An asparagine on a helix of the target, a TerB family tellurite resistance protein from Cytophagales, lies between an arginine and a lysine, and the starting antibody Fv makes polar contacts with all three. The rest of the site comprises a second helical stretch and the loop that follows it.

Target sequence: MKFENRDIFEQIGTLFYAIAAEQHVKPLEVAELKMLISRDWLPRNLDQTKSFVSDETHFILTTLDTLQAAETPARAAFNQFVGFYKLHPEVFTSDLTQRILDTARDITRIFRADNPLDNANLVALKALFSPENVNS

Starting Fv sequences: VH: QVQLQQWGAGLLKPSETLSLTCGVYGEFDDGYDWSWVRQPPGKRLEWIGEIFHSGQALYHPSLKSRVTISLDMSKNQFSLNLTSVTAADTAVYFCARVDWWPLGGSDPWGQGTLVTVSS VL: DIQMTQSPSFVSASVGDRVTITCRASQGISKLLAWYQQKPGKAPKLVIYAASNLQSGVPSRFSGSGSGTEFTLTISSLQPEDFATYYCQHLLRYSSFGQGTKLEIK

Here is the predicted structure of the unmutated complex.
């Protein structure tokens, strides 16, 4: 099955929305989330025209707006991403899954900055992406 | 509180199509997935497949050519169709709710339906 | 295909005993494992999810542990209602169950 980048990166945006929306210490701020994602997903080439957001990042950011407008529950968004991954794991390279994990970790840290407790959703994602490597 | 109740014909002849329906009662919250599992007499549980809220389904490869799982959100129901049955398809069939928030598992389950394929 | 193997297949035990059931996966599954209790004529009931998390409403005498390929379910002091068959399930793509461990009253 072939997917356009739009389909893949909208699902990634759905996941990031779910992680941010679950953080109950502070209200969800989509603008703050969009700034964090824009930083983490910028192209490495900083050629001074750095005002551009890639198509991939754009799909993530517009998905956040859609899900917030719909008031989508965090559980529904998370389960939607997991379902898509289980159906199509082949479209997620190891570099992509690592980038997803890094951003998910940043979201958890920023929106839950003073919470030292484990993040069950981050543990679930690590286990899902690399089942052999979560030992320890 | 959510309960699952299932129904459908329990006695089939070879080559017929098995058709079961699972109704979801109580608060039908969105964001859950739904699965079918079967248990042949005296044997282990066998995962058949799972339907996601999107309406797309994932099937066990050994059954993929014969199985369809469908979701009807207007009736809060999901269904199982298994074509071209044989005696090997005799089992108790269960529906179940699946949640990945956070790490998966099936709870609750339907009451089970014994399907017998006669010779 | 990930194969799940339980041991022992059968346990005879008395009320008050401590029982440990083992589940082994043919390849790594991280913590994506659930344990179920099934009584005769009934649907399975979720006991443990994510290898070690107790499902709501399940008594604290049940516990789970493990990661990767080796998992255990422990019942610290058996009660009459615990006599059942126990199954593990991995939750990766194309899920499958272990063959079961039947726990009977001695």
């Amino acid at each position: 099955m072939k997917f356009e980048n739009r389909d893949i990166f909208e699902q990634i945006g759905t996941l990031f929305y779910a992680i941010a929306a679950e953080q109950h210490v502070k209200p969800l701020e989509v603008a703050e989330l969009k700034m964090l994602i824009s930083r983490d997903w910028l192209p490495r080439n900083l050629d001074q025209t750095k005002s551009f957001v890639s198509d991939e990042t754009h799909f993530i950011l517009t998905t956040l707006d859609t899900l917030q407008a719909a008031e989508t529950p965090a559980r529904a968004a998370f389960n939607q991403f997991v379902g898509f991954y289980k159906l199509h794991p082949e479209v997620f390279t190891s570099d992509l899954t690592q980038r997803i994990l890094d951003t998910a970790r940043d979201i958890t840290r920023i929106f839950r900055a003073d919470n030292p407790l484990d993040n069950a959703n981050l543990v679930a994602l690590k286990a899902l992406f690399s089942p052999e490597n979560v030992n320890s | 509180q959510v309960q699952l109740q299932q129904w459908g014909a329990g006695l089939l002849k070879p080559s017929e199509t098995l058709s079961l329906t699972c109704g979801v009662y109580g608060e039908f919250d969105d964001g859950y997935d739904w699965s079918w599992v079967r248990q042949p007499p005296g044997k282990r549980l066998e995962w058949i497949g799972e339907i996601f809220h999107s309406g797309q389904a994932l099937y066990h490869p050994s059954l993929k050519s014969r199985v369809t799982i469908s979701l009807d959100m207007s009736k809060n129901q999901f269904s199982l169709n298994l074509t071209s049955v044989t005696a090997a398809d005799t089992a108790v069939y269960f529906c179940a709710r699946v949640d990945w928030w956070p790490l998966g598992g099936s709870d609750p389950w339907g009451q089970g339906t014994l399907v017998t394929v006669s010779s | 295909d990930i194969q799940m193997t339980q041991s022992p297949s059968f346990v005879s035990a008395s009320v008050g005993d401590r029982v440990t059931i083992t589940c082994r996966a043919s390849q790594g599954i991280s913590k994506l494992l659930a344990w179920y209790q099934q009584k005769p004529g009934k649907a399975p009931k979720l006991v443990i999810y994510a290898a070690s998390n107790l499902q709501s409403g399940v008594p604290s005498r049940f516990s789970g542990s493990g990661s990767g390929t080796e998992f255990t379910l422990t019942i610290s002091s058996l009660q009459p209602e615990d006599f059942a068959t126990y199954y593990c399930q991995h939750l990766l793509r194309y899920s499958s169950f272990g063959q079961g461990t039947k726990l009977e009253i001695k």

All structures and outcomes described here are computed predictions for the binding interface, and none is measured. Numbering runs sequentially along each chain and follows no antibody scheme. Binder residues are labelled VH or VL, and unlabelled residues belong to the target. The parent is the best design so far, initially the starting Fv.

Trial 1 changes VL Gly28 to Arg and VL Arg93 to Glu. The glycine, in CDR-L1, grazes Pro131 and Glu132, while the arginine, in CDR-L3, hydrogen-bonds to the Lys86 backbone and rests against Pro89. The pair is flagged for a predicted affinity loss. VL Arg28 reaches Glu132, but VL Glu93 only brushes Lys86. Neither forms a salt bridge despite the complementary charges, so probably little offsets the lost VL Arg93 contacts.

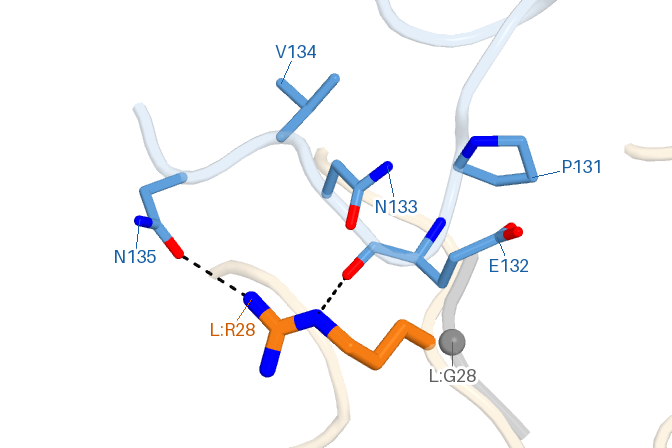
VL Gly28 to Arg beside the loop from Pro131 to Asn135, with the old side chain gray, the new one orange and target residues blue. Only one of the repeated predictions is pictured each time, with dashes for its possible hydrogen bonds; the text goes by what most predictions agree on, which may be fewer bonds.

Trial 2 changes VH Tyr32 to Phe and VL Ser30 to Met. The CDR-H1 tyrosine lies against Arg75, and the CDR-L1 serine against Ala127 and Val134. The binder is now predicted to bind far less readily. No reliable pose emerges, so there are no contacts to explain the result or to separate the edits. The parent stands.

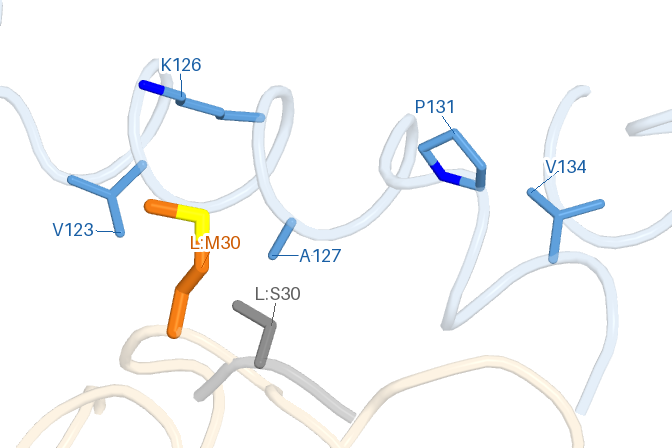
VL Ser30 to Met, with Val123, Lys126, Ala127, Pro131 and Val134.

Trial 3 changes VH Asp33 to Phe and VL Leu92 to Tyr. The CDR-H1 aspartate has only a marginal contact with Asn79, and the CDR-L3 leucine touches Pro131. The edits leave a stronger predicted binder, and both are carried forward. VH Phe33 covers Asn79, Val82 and Gly83, and VL Tyr92 hydrogen-bonds to the Ala127 backbone. VH Phe52 shifts from Gly83 and Leu87 to Asn79 and Gln80. Lacking a side chain, Gly83 leaves a flat patch that plausibly suits a ring, although either edit could supply the gain.

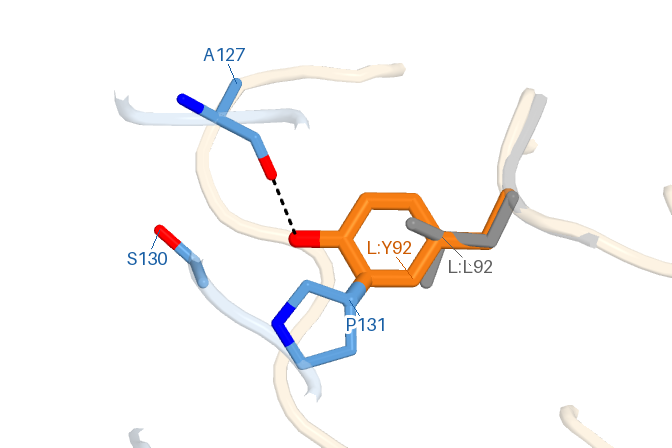
VL Leu92 to Tyr, with Ala127, Ser130 and Pro131.

Trial 4 changes VH Phe33 to Tyr and VH Ser54 to Thr. The phenylalanine spans Asn79, Val82 and Gly83, and the CDR-H2 serine skims Gln80. The flag is for a loss in modelled affinity. VH Tyr33 hydrogen-bonds to the backbone at Asn79 and Gly83 but gives up Val82, and VH Thr54 makes no lasting contact. The new bonds may not repay the cost of burying a hydroxyl and losing a nonpolar contact.

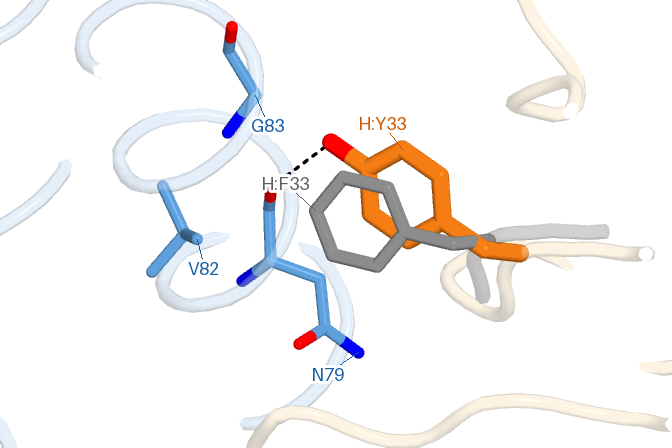
VH Phe33 to Tyr, with Asn79, Val82 and Gly83.

Trial 5 changes VH Leu103 to Phe in CDR-H3 and VL Ser30 to Thr. In the parent these touch Ala124 and Ala127, respectively. The variant is expected to bind less readily and is set aside. VH Phe103 spreads over Ala120, Val123 and Ala124, while VL Thr30 keeps Ala127. The contacts broaden, so they do not account for the loss.

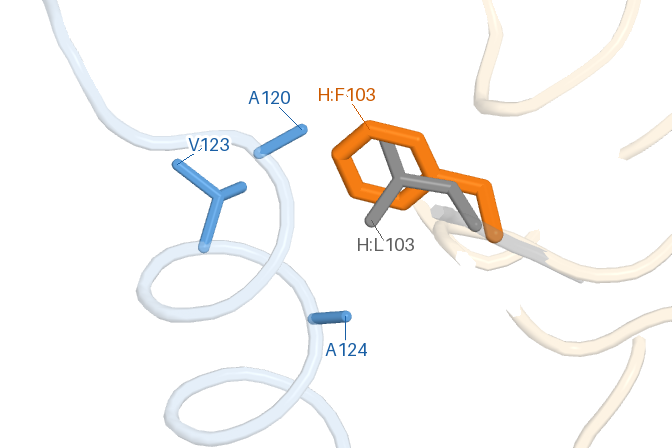
VH Leu103 to Phe, with Ala120, Val123 and Ala124.

Trial 6 changes VH Phe52 to Asn, VH Val98 to Thr and VL Arg93 to Leu. The CDR-H2 phenylalanine contacts Asn79 and Gln80, the CDR-H3 valine has no stable contact, and the arginine holds the Lys86 backbone and Pro89. Together the edits yield a stronger predicted binder, which becomes the parent. VH Asn52 hydrogen-bonds to both the side chain and backbone of Asn79, VL Leu93 lies against Tyr85, Lys86 and Pro89, and VH Thr98 stays off the target.

The VH Gly31 and VH Tyr32 backbones gain bonds to Arg75 and Asn79, respectively, while VH Asp99 and VH Trp100 release Asn79 and VL Tyr92 loses its Ala127 bond. Amide pairing at Asn79 and nonpolar contact near Pro89 are both plausible contributors, but neither is isolated.

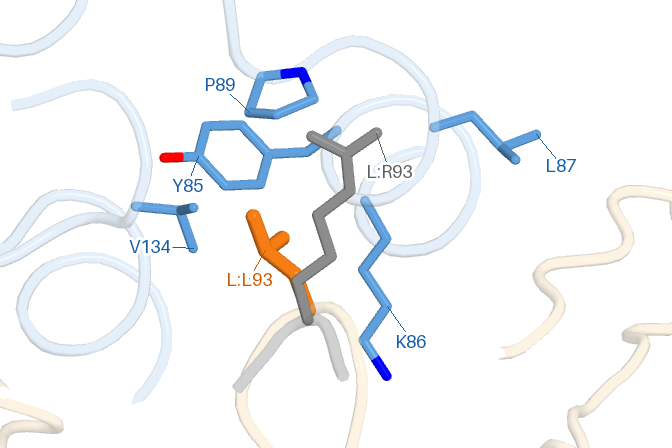
VL Arg93 to Leu, with Tyr85, Lys86, Leu87, Pro89 and Val134.

Trial 7 changes VH Asp29 to Arg in CDR-H1 and VL Leu91 to Met in CDR-L3. The old residues lightly touch Arg75 and Lys86, respectively. This pair draws a flag for lower predicted affinity. VL Met91 remains peripheral, VH Arg29 has no settled contact, and the bonds from VH Gly31 to Arg75 and from VH Asn52 to the Asn79 side chain disappear. A positive charge near Arg75 may push CDR-H1 away.

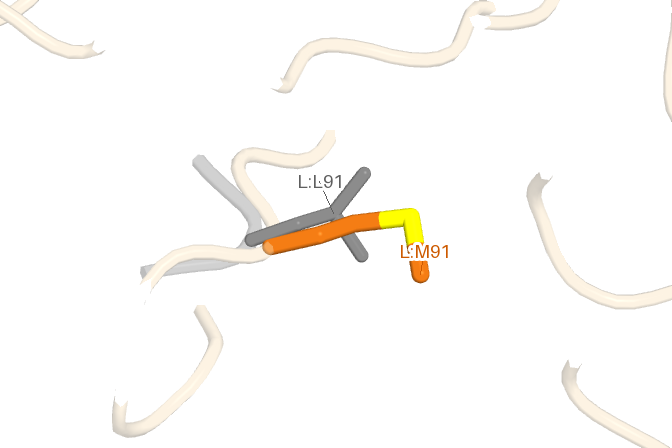
VL Leu91 to Met, with no target residue near enough to be drawn.

Trial 8 changes VH Phe33 to Met and VL Ser30 to Gly. The ring covers Asn79, Val82 and Gly83, and the serine meets Ala127. The binder is modelled to bind much less readily. VH Met33 retains Asn79 and Val82 but misses Gly83, and VL Gly30 loses steady contact. VH Tyr32 and VH Asn52 each lose a bond to Asn79, suggesting that the rigid ring helps to position its neighbours, though the glycine may share the blame.

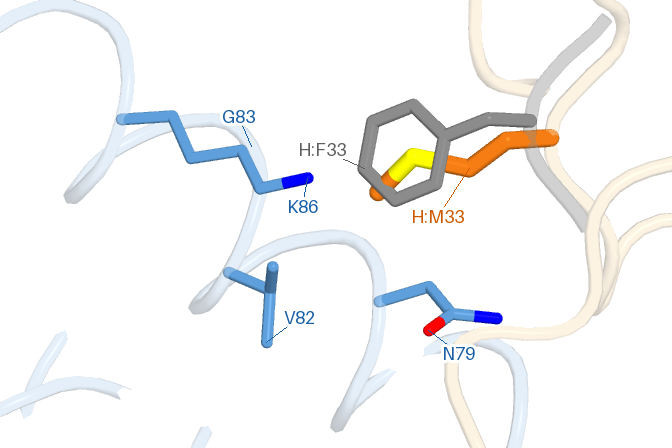
VH Phe33 to Met, with Asn79, Val82, Gly83 and Lys86.

Trial 9 changes VH Trp100 to Gly and VL Tyr94 to Val. The CDR-H3 tryptophan contacts Phe78, Val82, Lys86 and Leu128, whereas the CDR-L3 tyrosine has no persistent contact. The result is a stronger predicted binder, and both edits are kept. VH Gly100 only grazes Asn79 and Val82, and VL Val94 remains off the target. However, VH Phe33 gains Lys86, VH Gln56 gains Gln80 and VL Ser30 gains Pro131, although VL Tyr92 loses a bond to the Leu128 backbone. Removing bulk may let the surrounding loops settle closer, but the valine could also contribute indirectly.

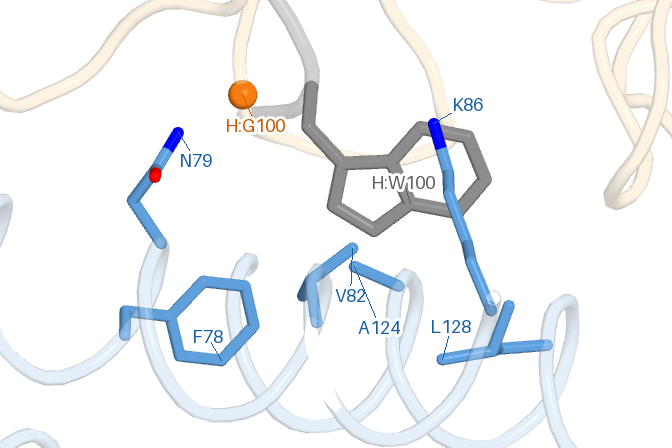
VH Trp100 to Gly, with Phe78, Asn79, Val82, Lys86, Ala124 and Leu128.

Trial 10 changes VH Tyr32 to Asn and VH Asn52 to Tyr. Both old residues hydrogen-bond to Asn79, the tyrosine through its backbone. A predicted affinity loss is flagged. VH Asn32 hardly reaches Asn79, and VH Tyr52 lies instead over Gly83, Lys86 and Leu87. The VH Trp101 backbone picks up Asn79, but contacts with Arg75 and Ala76 are lost. The new ring contacts apparently cannot replace the polar network.

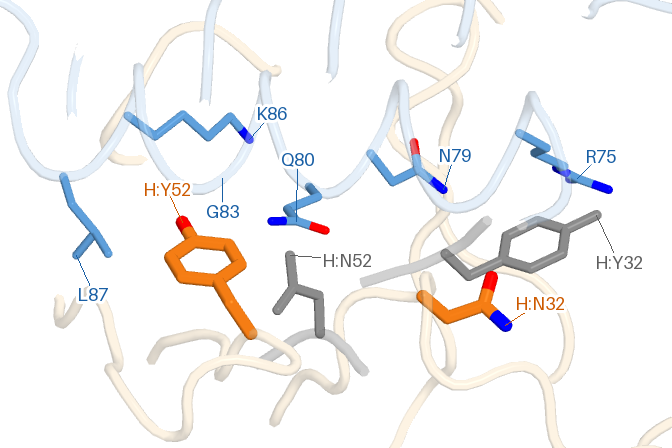
VH Asn52 to Tyr and VH Tyr32 to Asn, with Arg75, Asn79, Gln80, Gly83, Lys86 and Leu87.

Trial 11 changes VH Asn52 to His and VH Leu103 to Phe. The asparagine is bonded to Asn79, and the leucine lies against Val123 and Ala124. The variant is expected to bind far less readily. VH His52 touches Asn79 and Gln80 without hydrogen bonds, and VH Phe103 keeps only Ala124. CDR-H1 loses backbone bonds to Arg75 and Asn79, and CDR-H3 takes up Asn79. Polarity alone seems insufficient at VH position 52, though the phenylalanine may add to the loss.

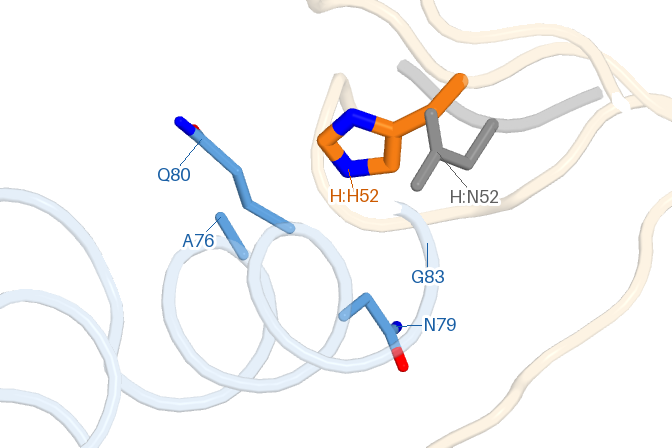
VH Asn52 to His, with Ala76, Asn79, Gln80 and Gly83.

Trial 12 changes VH Asn52 to Phe and VL Ile29 to Val. The asparagine holds Asn79, and the CDR-L1 isoleucine shares a backbone-to-backbone hydrogen bond with Pro131. These edits leave a weaker predicted binder. VL Val29 preserves that bond, while VH Phe52 moves to Gly83, Lys86 and Leu87, and CDR-H1 again loses backbone bonds. This recurring pattern points to the loss of VH Asn52 as the likelier cause.

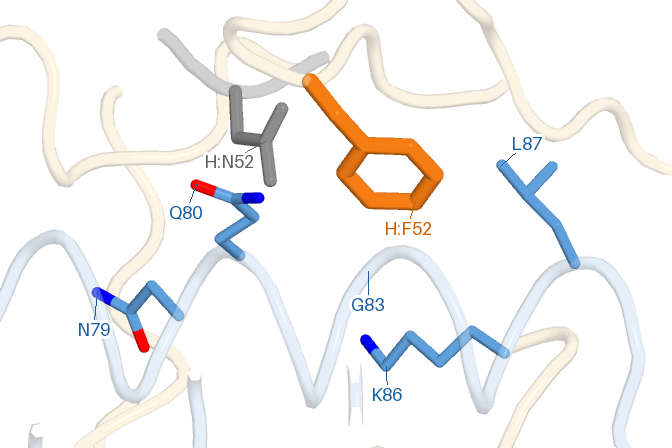
VH Asn52 to Phe, with Asn79, Gln80, Gly83, Lys86 and Leu87.

Trial 13 changes VH Tyr32 to Asp and VH Ser54 to Tyr. The tyrosine backbone bonds to Asn79, and the serine to Gln80. The flag here is for little change in predicted affinity, and the parent is retained. VH Asp32 forms a salt bridge with Arg75, and VH Tyr54 bonds to the Ala76 backbone while touching Ala76 and Gln80. VH Asn52 loses its bond to the Asn79 backbone, and VH His53 leaves Ala76 and Asn79, so gains and losses probably cancel.

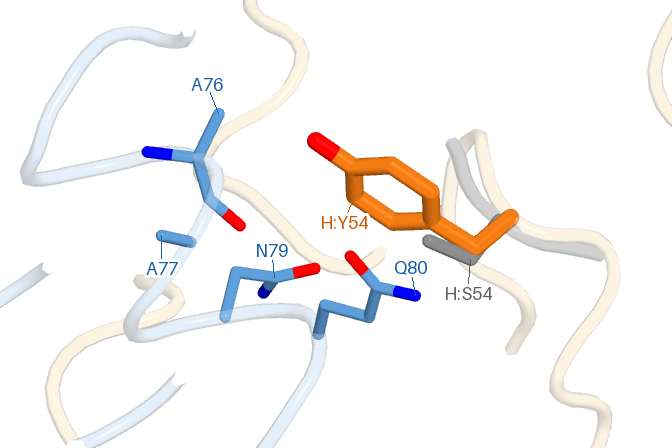
VH Ser54 to Tyr, with Ala76, Ala77, Asn79 and Gln80.

Trial 14 changes VH Gly31 to Lys, VH Gln56 to Val and VL Tyr92 to Phe. The glycine backbone bonds to Arg75 and Asn79. The CDR-H2 glutamine bonds to the Gln80 backbone and touches Gly83 and Leu87, and the tyrosine contacts Leu128 and Pro131. The binder is predicted to bind much less readily. Its pose is too uncertain to read contacts from, so crowding and repulsion near Arg75, or loss of the glutamine's bond, remain conjectures.

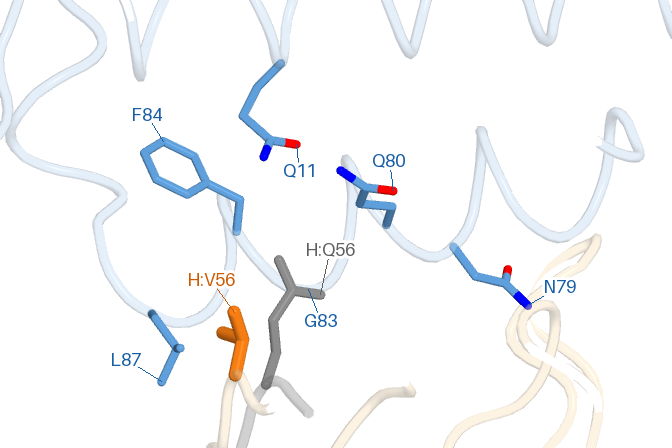
VH Gln56 to Val, with Gln11, Asn79, Gln80, Gly83, Phe84 and Leu87.

The best design overall comes from trial 9, has a confidently modelled interface and is predicted to bind far better than the start. In VH it carries Asp33 to Phe, Phe52 to Asn, Val98 to Thr and Trp100 to Gly. In VL it carries Leu92 to Tyr, Arg93 to Leu and Tyr94 to Val.

Final Fv sequences: VH: QVQLQQWGAGLLKPSETLSLTCGVYGEFDDGYFWSWVRQPPGKRLEWIGEINHSGQALYHPSLKSRVTISLDMSKNQFSLNLTSVTAADTAVYFCARTDGWPLGGSDPWGQGTLVTVSS VL: DIQMTQSPSFVSASVGDRVTITCRASQGISKLLAWYQQKPGKAPKLVIYAASNLQSGVPSRFSGSGSGTEFTLTISSLQPEDFATYYCQHLYLVSSFGQGTKLEIK

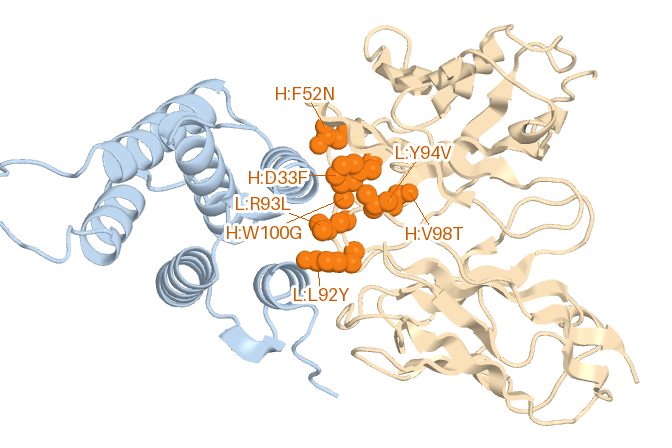
The whole final complex, with the target pale blue, the binder pale orange and side chains that differ from the start as orange spheres.

The predictions favor an interface centred on Asn79, held by a small amide at VH position 52 and the backbones of VH Gly31 and VH Tyr32. They also favor phenylalanine at VH position 33 over Val82 and Gly83, leucine at VL position 93 near Tyr85 and Pro89, tyrosine at VL position 92 by Leu128 and Pro131, and glycine at VH position 100. In the best model, VH Asp29 and VH Glu50 pair with Arg75 and Lys86, and VH Gln56 bonds to Gln80. VH Trp101, VH Pro102 and VH Leu103 cover Phe78 and the helix around Ala124, while the CDR-L1 backbone holds Pro131 and Glu132.

The predictions disfavor rings at VH position 52, positive charge near Arg75, tyrosine or methionine at VH position 33, phenylalanine at VH position 103 and the tested replacements of VL Ser30. Because every trial combines edits, these preferences are inferences, best supported where they recur, as at VH Asn52.